The target was FlgC, a flagellar basal-body rod protein from Aquifex aeolicus.

Target sequence: MMDIFNALDISASGMYAQRIRMNTVASNLANYESFKSDGTPFNRLVPVFEAVENLEDPSEVYVNVREIREVPGFKLIYDPENPNADERGYVRLPNIEPVKEMVDMITAVRSYEANLKAFSLTKEIFERTFEAWK

Starting nanobody, numbered sequentially along the chain: ELQLVESGGGLVQAGGSLTVSCAASGFTLSDYPMGWSRQAPGKERELVAGISPFAITLYADTVKGRFTISRDNAKNTLYLQMNSLKPEDTAMYYCARIRVGAESLEPTYLYWGQGTQVTVSG

The two are predicted to dock like this:
Amino acid sequence: MMDIFNALDISASGMYAQRIRMNTVASNLANYESFKSDGTPFNRLVPVFEAVENLEDPSEVYVNVREIREVPGFKLIYDPENPNADERGYVRLPNIEPVKEMVDMITAVRSYEANLKAFSLTKEIFERTFEAWK
Amino acid sequence: ELQLVESGGGLVQAGGSLTVSCAASGFTLSDYPMGWSRQAPGKERELVAGISPFAITLYADTVKGRFTISRDNAKNTLYLQMNSLKPEDTAMYYCARIRVGAESLEPTYLYWGQGTQVTVSG
């Protein structure tokens, strides 16, 4: 069963989820060598998504963003000339790989564009149907 | 038990504004596509506005730009703000749980209230 309102909501939920993903990736990229005020490394941000079933049709599934999670952790780099290096010459850096974050950004943008196209086409069809069906 | 109760109708002059309300009980209206339909005497029922659970709104061309559908989830209430009213807007207005299937291309009204009369003079 295909309901145009549910189709619009599925696409809209996907757009929202990918926008949140783009925002978290952008933050991770901006902070991949950053430290918090207490000297600890910036925690990588990860959106946590959940699937939400349509109450009338469980085969129609939306995406919801449950939270933005900070993932504790760091990587150790030997860099004795770094002002943040410990007495043995190791620096605790954020556990963020910029190249992986850039790939995630590209993927998120592509997914956003796909959802936007689906939403726009469905909305155009629905508006013409709504008028024609009066 | 499921119940939709429309209110706020009345007589208004052409060019005027009116807001009708729909109180829902027995279910959470933001879980389902909801809409406003209208029926004038001797005419077929016409869906004029719809709102999805994610608050995506769609309008019939005859009311686009003049009518605004909205809801207050805390009050479980659906609204239709009608501006720039015309005599052809005169009808009984019904709040409904709706479905618009791609196969039928027709709105389906799953349940609705008793309606509220809007009369536009002039």

All structures and binding effects here were computed rather than measured, and they may be mistaken.

## Candidate 1: Ile98Val

We began with Ile98Val in the binder's CDR3, where isoleucine rested against Phe5 in a target helix. The mutation was predicted to be neutral, so the starting design remained the running best. Valine still reached the ring, suggesting that the extra methyl group was dispensable.

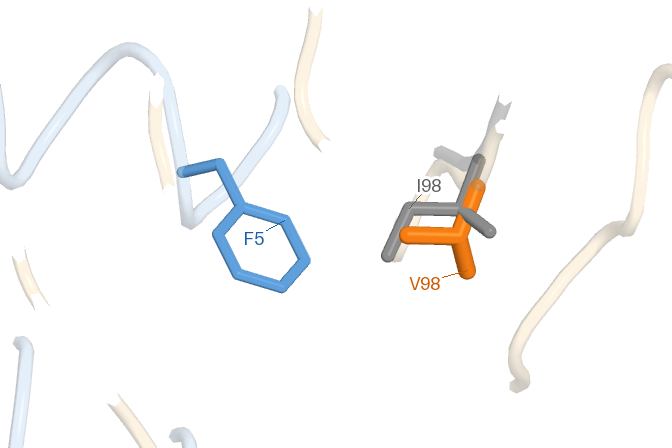
Ile98Val beside target Phe5, with the old side chain in gray, the new one in orange and the target in blue. Each close-up shows one of several predicted models, with close polar atoms joined by dashes; the text goes by what most predictions agree on, which may be fewer bonds.

## Candidate 2: Phe54Lys + Leu58Ile + Arg97Gly

In CDR2, Phe54 lay against target Asp9 and Ser13, and Leu58 against target Phe5, Leu8, Lys123 and Phe126. In CDR3, Arg97 formed a salt bridge with target Glu56. This candidate came out far behind in the prediction and was dropped. It could not be placed reliably on the target, so no particular lost contact could be blamed.

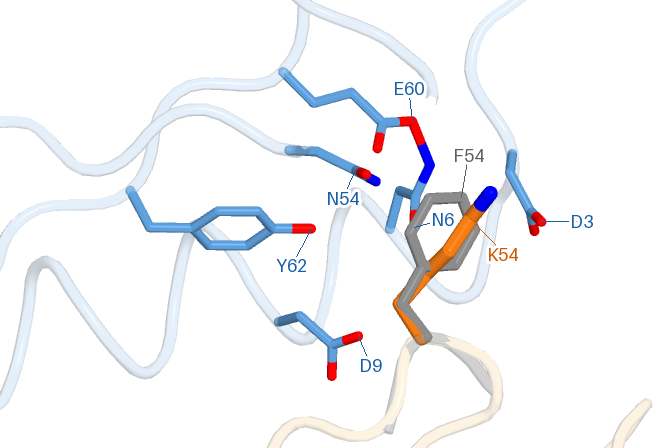
Phe54Lys near target Asp9, Glu60 and Tyr62, with the old binder laid onto the new pose.

## Candidate 3: Leu105Gly + Glu106Lys + Leu110Ala

All three positions were in CDR3. Leu105 contacted target Thr129 and Trp133, while Glu106 grazed target Trp133 and Leu110 grazed target Glu56. Predicted affinity hardly moved, and the running best stood. Gly105 kept a backbone hydrogen bond to Trp133, Lys106 brushed target Ala132, and Ala110 had no lasting partner. The original side chains apparently contributed little.

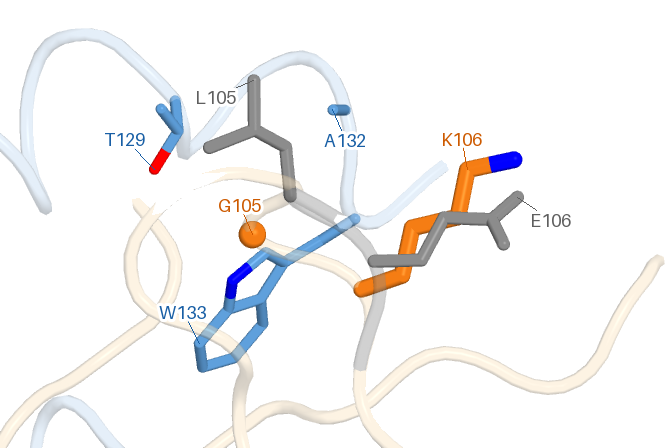
Leu105Gly + Glu106Lys near target Thr129, Ala132 and Trp133.

## Candidate 4: Phe54Leu

The binder's Phe54 sat against target Asp9 and Ser13, with a backbone hydrogen bond to Asp9. Replacing it with leucine was expected to enhance affinity, and this became the running best. Leucine preserved both interactions with Asp9 and exchanged Ser13 for target Tyr62. A smaller, branched hydrophobic side chain may have fitted better between the target's helix and that strand tyrosine.

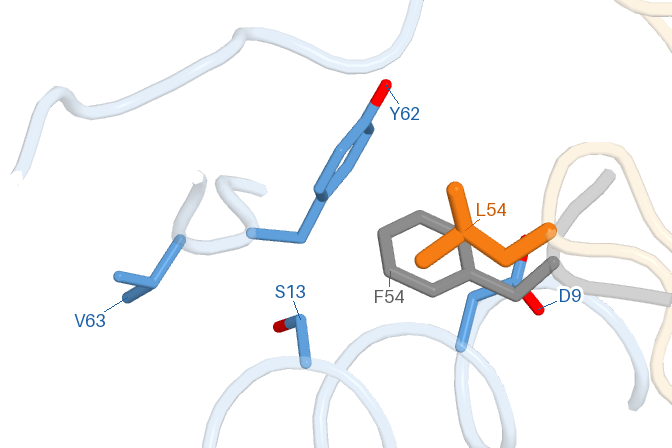
Phe54Leu among target Asp9, Ser13, Tyr62 and Val63.

## Candidate 5: Leu58Trp + Tyr59Val

In CDR2, Leu58 nestled among target Phe5, Leu8, Lys123 and Phe126, while Tyr59 skimmed target Phe130. The pair was predicted to be deleterious and was set aside. Trp58 reached Phe130 but gave up Leu8 and Lys123, and Val59 made no stable contact. The salt bridge from binder Lys64 to target Glu127 also disappeared. Tryptophan was perhaps too bulky here, though it was not tested alone.

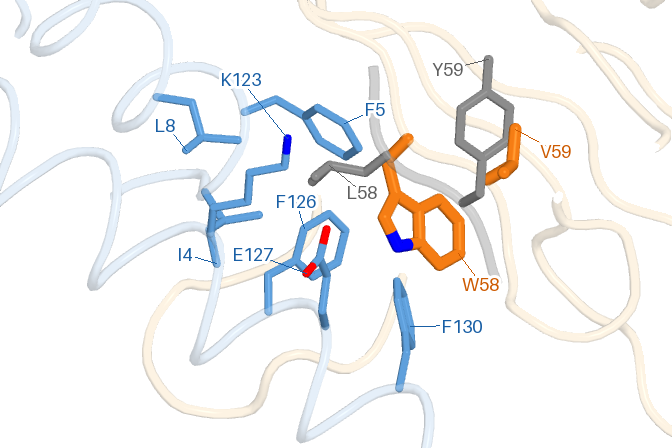
Leu58Trp + Tyr59Val facing target Phe5, Leu8, Lys123, Phe126 and Phe130.

## Candidate 6: Tyr32Leu + Leu54Phe

Tyr32 in CDR1 leaned on target Leu55 and Glu56, and Leu54 in CDR2 on target Asp9 and Tyr62. The candidate came out slightly behind in the prediction and was not kept. Leu32 lost Leu55, while the restored Phe54 left Tyr62 and spread over target Ala12, Ser13 and Tyr16. Undoing the earlier gain at position 54 could account for the decline, so the effect of Leu32 remained unclear.

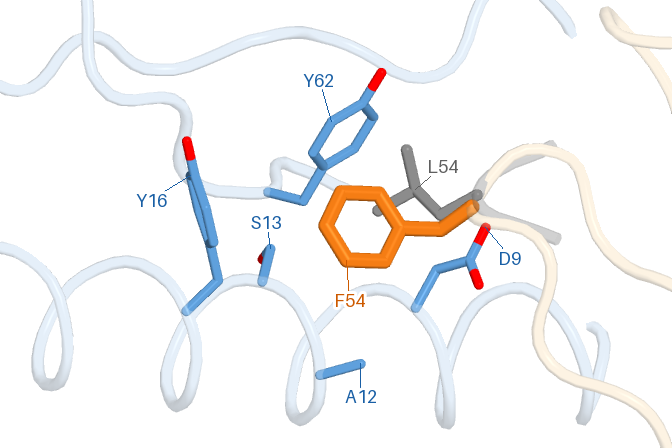
Leu54Phe beside target Asp9, Ala12, Ser13, Tyr16 and Tyr62.

## Candidate 7: Ile51Trp + Arg99Asn + Leu105Gln

Ile51 in CDR2 only brushed target Phe5. In CDR3, Arg99 touched target Asp3 and paired with Glu56, while Leu105 met target Phe126, Thr129 and Trp133. This variant was expected to be a much weaker binder and was discarded. No trustworthy arrangement of the complex emerged. Crowding by tryptophan or loss of the salt bridge were plausible causes, but could not be separated.

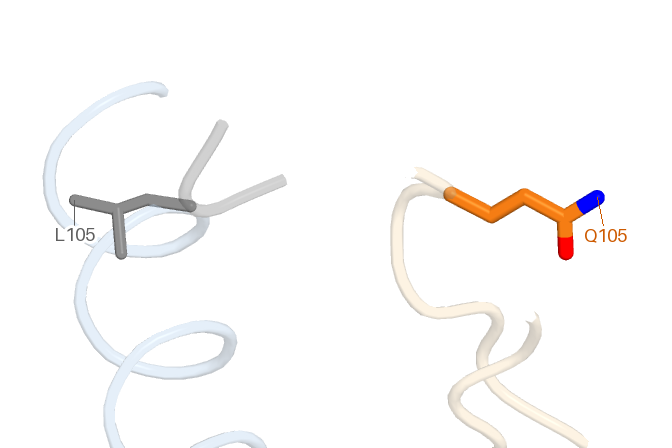
Leu105Gln with the old binder laid onto the new pose and no target residue close enough to draw.

## Candidate 8: Leu58Val + Val100Met + Pro107Phe

The binder's Leu58 occupied the patch around target Phe5 and Phe126. In CDR3, Val100 contacted target Ile4, Phe5 and Trp133, and Pro107 also met Trp133. The combination was predicted to be neutral and was not retained. Val58 traded target Leu8 for Glu127 and Phe130, and both Met100 and Phe107 reached Phe126. Position 100 kept its backbone hydrogen bonds to target Asp3 and Ile4, which may explain its tolerance.

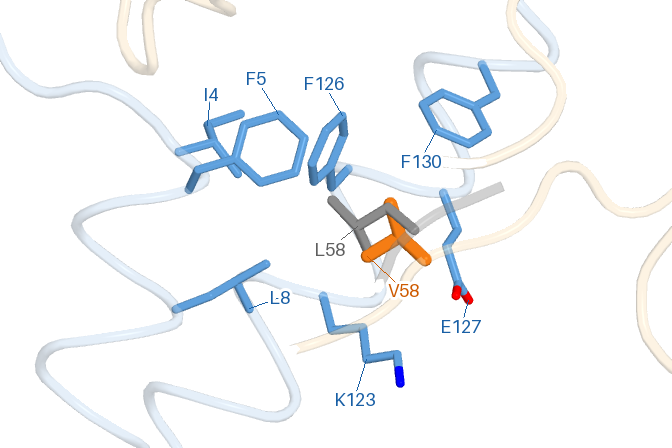
Leu58Val among target Phe5, Leu8, Lys123, Phe126, Glu127 and Phe130.

## Candidate 9: Leu29Ile + Ile98Val

Leu29 in CDR1 had no persistent contact with the target, and Ile98 in CDR3 touched target Phe5. The prediction put this pair level with the running best, which stayed. Ile29 remained out of contact and Val98 held on to Phe5, so these conservative swaps seemed to preserve the same roles.

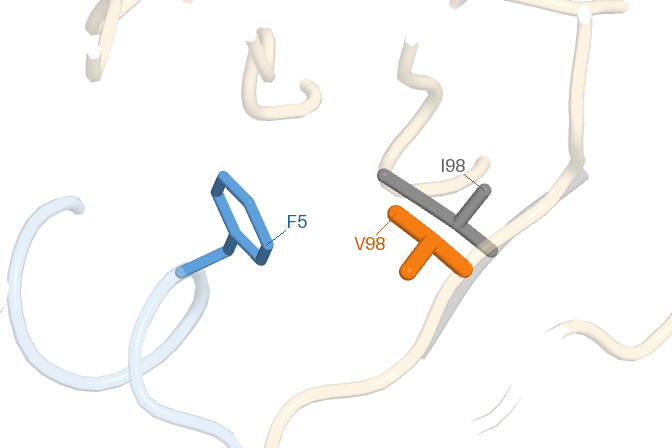
Ile98Val next to target Phe5.

## Candidate 10: Ile51Met

The binder's Ile51 lay just within reach of target Phe5. Methionine was expected to leave affinity about the same and was not adopted. It touched the ring just as lightly, suggesting that a longer, more flexible side chain found little extra to grip.

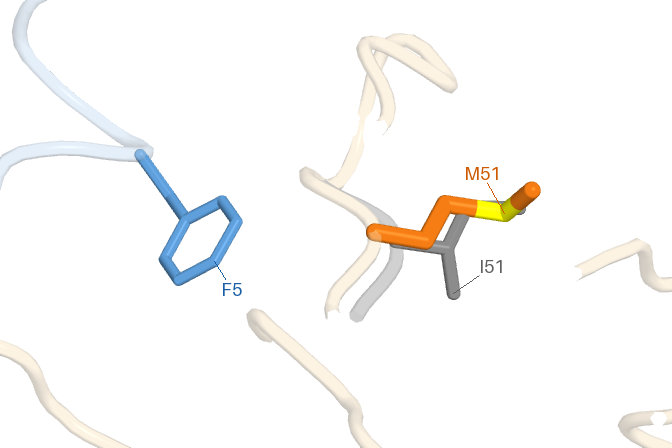
Ile51Met near target Phe5.

## Candidate 11: Leu58Val + Val100Leu

The binder's Leu58 and Val100 shared target Phe5, with the former also on target Leu8 and the latter on target Ile4. This candidate came out even in the prediction, leaving the running best in place. Val58 again lost Leu8, while Leu100 moved from Phe5 to target Phe126 with its backbone bonds intact. Hydrophobic contact seemed to be redistributed without a net gain.

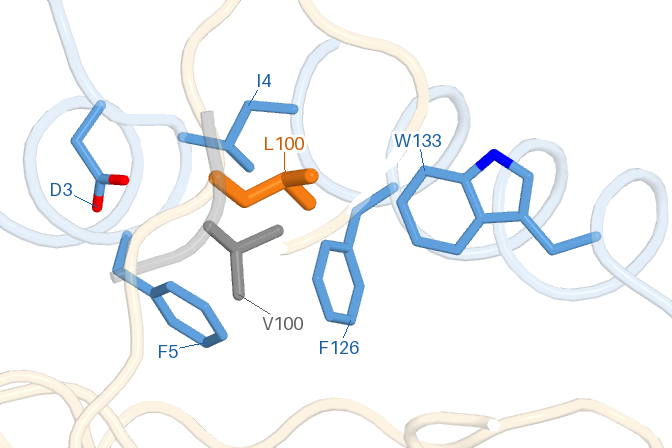
Val100Leu among target Asp3, Ile4, Phe5, Phe126 and Trp133.

## Candidate 12: Pro53Arg + Leu105Gly

Pro53 in CDR2 scarcely reached target Asp9, and Leu105 in CDR3 lay on target Phe126 and Thr129. The pair was predicted to be beneficial and became the running best. Arg53 made a backbone hydrogen bond to Asp9 and stretched along target Asn54 and Tyr62, whereas Gly105 retained only glancing contacts. Arginine's reach into this polar region was the likelier explanation, although the two mutations were not separated.

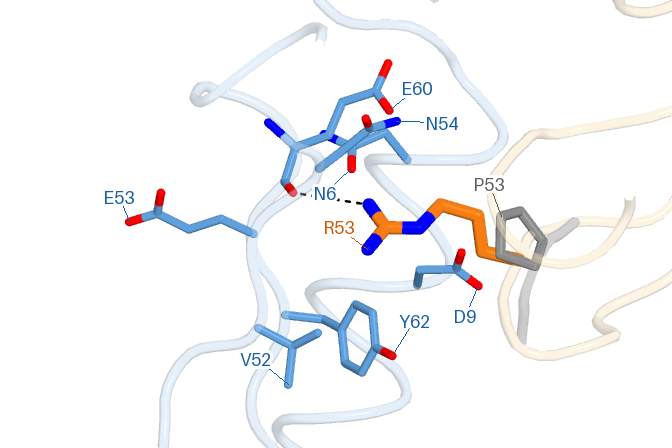
Pro53Arg facing target Asn6, Asp9, Glu53, Asn54 and Tyr62.

## Candidate 13: Leu29Ile + Pro33Thr + Ala102Leu

In CDR1, Leu29 had no regular partner and Pro33 rested on target Phe5. In CDR3, Ala102 touched target Met2, with a hydrogen bond between their backbones. This candidate was expected to be a stronger binder, and all three mutations were carried forward. Ile29 still made no lasting contact and Thr33 stayed on Phe5. Leu102 kept the backbone bond and extended over target Asp3 and Ile4. Better coverage of the target's N-terminus may have helped, but no single mutation could be credited.

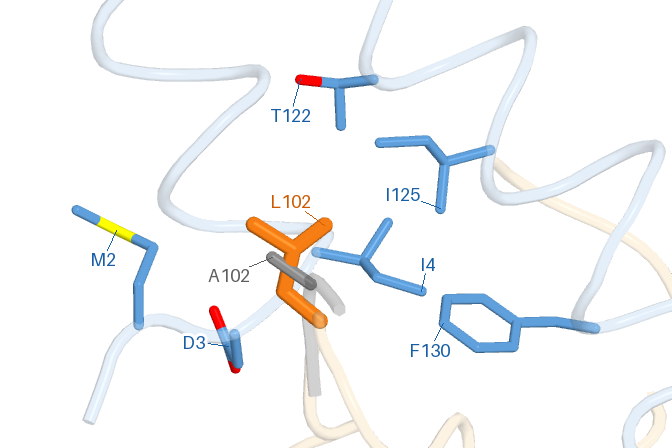
Ala102Leu alongside target Met2, Asp3 and Ile4.

## Candidate 14: Ile51Val + Tyr59Ala + Arg97His

In the binder, Ile51 grazed target Phe5, Tyr59 grazed target Phe126 and Trp133, and Arg97 paired with target Glu56. Together the mutations were predicted to be neutral, and none was kept. The light contacts persisted, and His97 hydrogen-bonded to Glu56. That bond, or a new salt bridge from binder Arg99 to target Asp3, may have offset the lost charge pair.

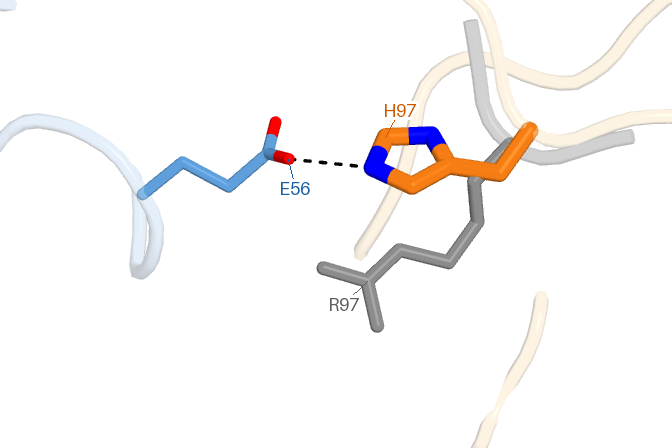
Arg97His opposite target Glu56.

## Candidate 15: Arg53Pro + Ser104Thr

By now the binder's Arg53 hydrogen-bonded to target Asn6, Asp9 and the backbone of Glu53, and lay along Asn54 and Tyr62. Ser104 in CDR3 had no consistent partner. These mutations were expected to reduce affinity and were dropped. Pro53 kept only a faint touch on Asp9, while Thr104 brushed target Thr129 and Ala132. Proline has neither arginine's reach nor a hydrogen-bond donor, so losing that network was the probable cause, in line with candidate 12.

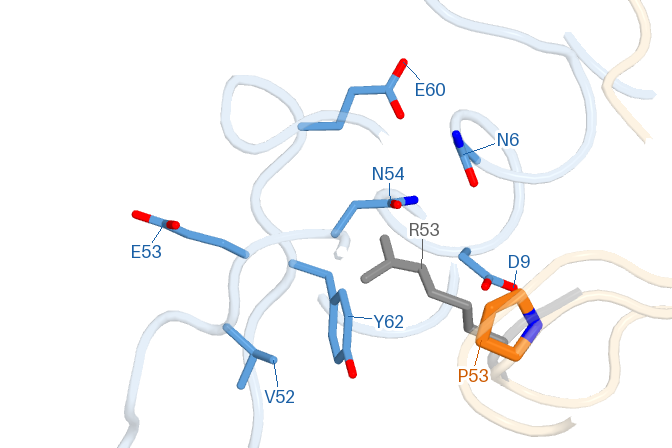
Arg53Pro near target Asn6, Asp9, Glu53, Asn54 and Tyr62.

## Candidate 16: Ile51Ser

Here a small polar residue replaced the binder's Ile51, at the fringe of target Phe5. Expected affinity was essentially unchanged, and the running best held. Serine made the same marginal contact, as methionine and valine had, so this side chain probably did little at the interface.

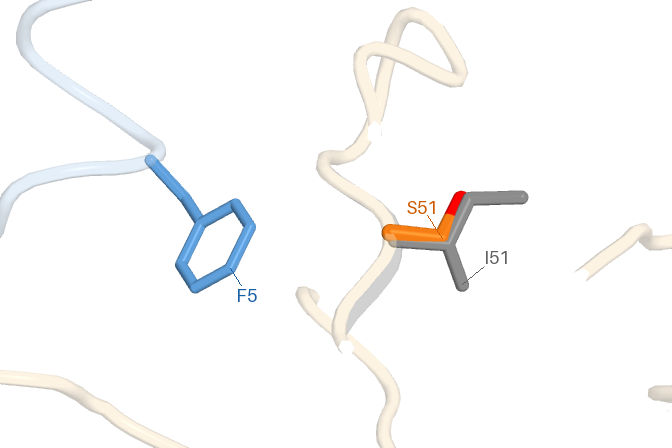
Ile51Ser beside target Phe5.

## Candidate 17: Leu58Ile + Gly105Ile

The binder's Leu58 was seated against target Phe5, Leu8, Phe126 and Trp133, and its Gly105 just reached Trp133. The pair came out behind in the prediction and was set aside. Ile58 swapped Trp133 for target Lys123 and Phe130, while Ile105 added no firm contact. Elsewhere, binder Arg99 and Leu102 lost hydrogen bonds to the backbone of target Met1 and Met2. Either mutation might have unsettled the hold on the target's N-terminus.

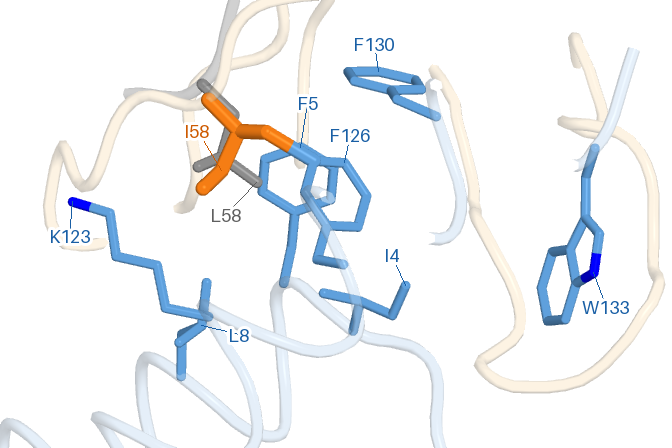
Leu58Ile among target Phe5, Leu8, Lys123, Phe126, Phe130 and Trp133.

## Candidate 18: Leu102Trp

Leu102 in CDR3 covered target Met2, Asp3 and Ile4. Tryptophan was predicted to be neutral and was not taken forward. It kept the backbone bond to Met2, left Asp3, and reached target Ala7, Thr122 and Ile125. The contacts did not explain why this wider footprint brought no advantage.

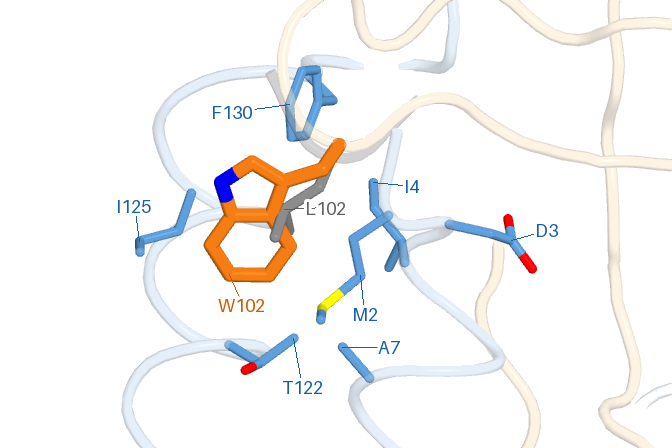
Leu102Trp near target Met2, Ile4, Ala7, Thr122 and Ile125.

## Candidate 19: Tyr59Val

Tyr59 in CDR2 skimmed target Phe126 and Trp133. Valine came out level in the prediction, so the running best stayed. It also made only light contacts, now including target Phe130. This tolerance pointed to Leu58Trp as the likelier liability in candidate 5, although the surrounding sequence had since changed.

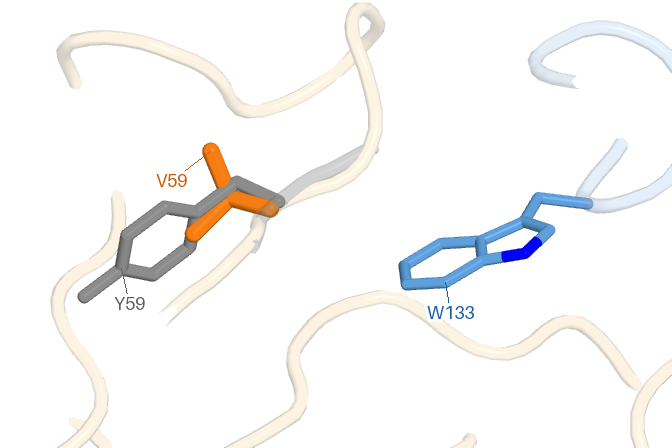
Tyr59Val near target Trp133.

## What this target wanted

The best design overall was candidate 13, which carried Leu29Ile + Pro33Thr + Pro53Arg + Phe54Leu + Ala102Leu + Leu105Gly. It was expected to be a far stronger binder than the start, and its interface was modelled with confidence.

Final sequence: ELQLVESGGGLVQAGGSLTVSCAASGFTISDYTMGWSRQAPGKERELVAGISRLAITLYADTVKGRFTISRDNAKNTLYLQMNSLKPEDTAMYYCARIRVGLESGEPTYLYWGQGTQVTVSG

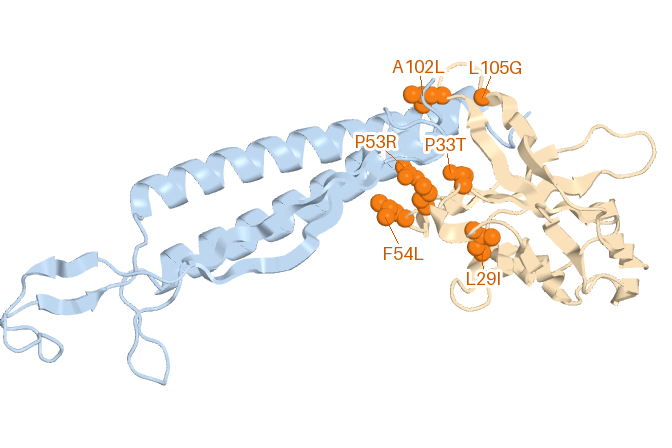
The whole final complex, with the target in pale blue, the binder in pale orange and the side chains that differ from the start as orange spheres.

The predictions favored a binder that surrounded target Ile4, Phe5, Leu8 and Phe126 with moderately sized, mostly hydrophobic side chains. Leucine suited binder position 58, with valine tolerated, and position 100 accepted valine, leucine or methionine. Leucine or tryptophan served at 102, and both 100 and 102 held the target's N-terminus through backbone hydrogen bonds.

Around target Asp9 and Tyr62, the predictions preferred leucine to phenylalanine at binder position 54, the only gain isolated by a single mutation. They also appeared to favor arginine at 53, beside the hydrogen bond from binder Ser52 to target Asp9. The target loop carrying Glu56 and Glu60 was met by binder Tyr32, Arg97 and Arg99, with histidine tolerated at 97.

Binder positions 51 and 59 accepted smaller residues, and glycine sufficed at 105. The predictions argued against proline at 53, tryptophan or isoleucine at 58, and the combinations that put glycine at 97 with lysine at 54, or asparagine at 99 with tryptophan at 51. Each of those warnings came from candidates with several mutations, so none was tied firmly to one residue.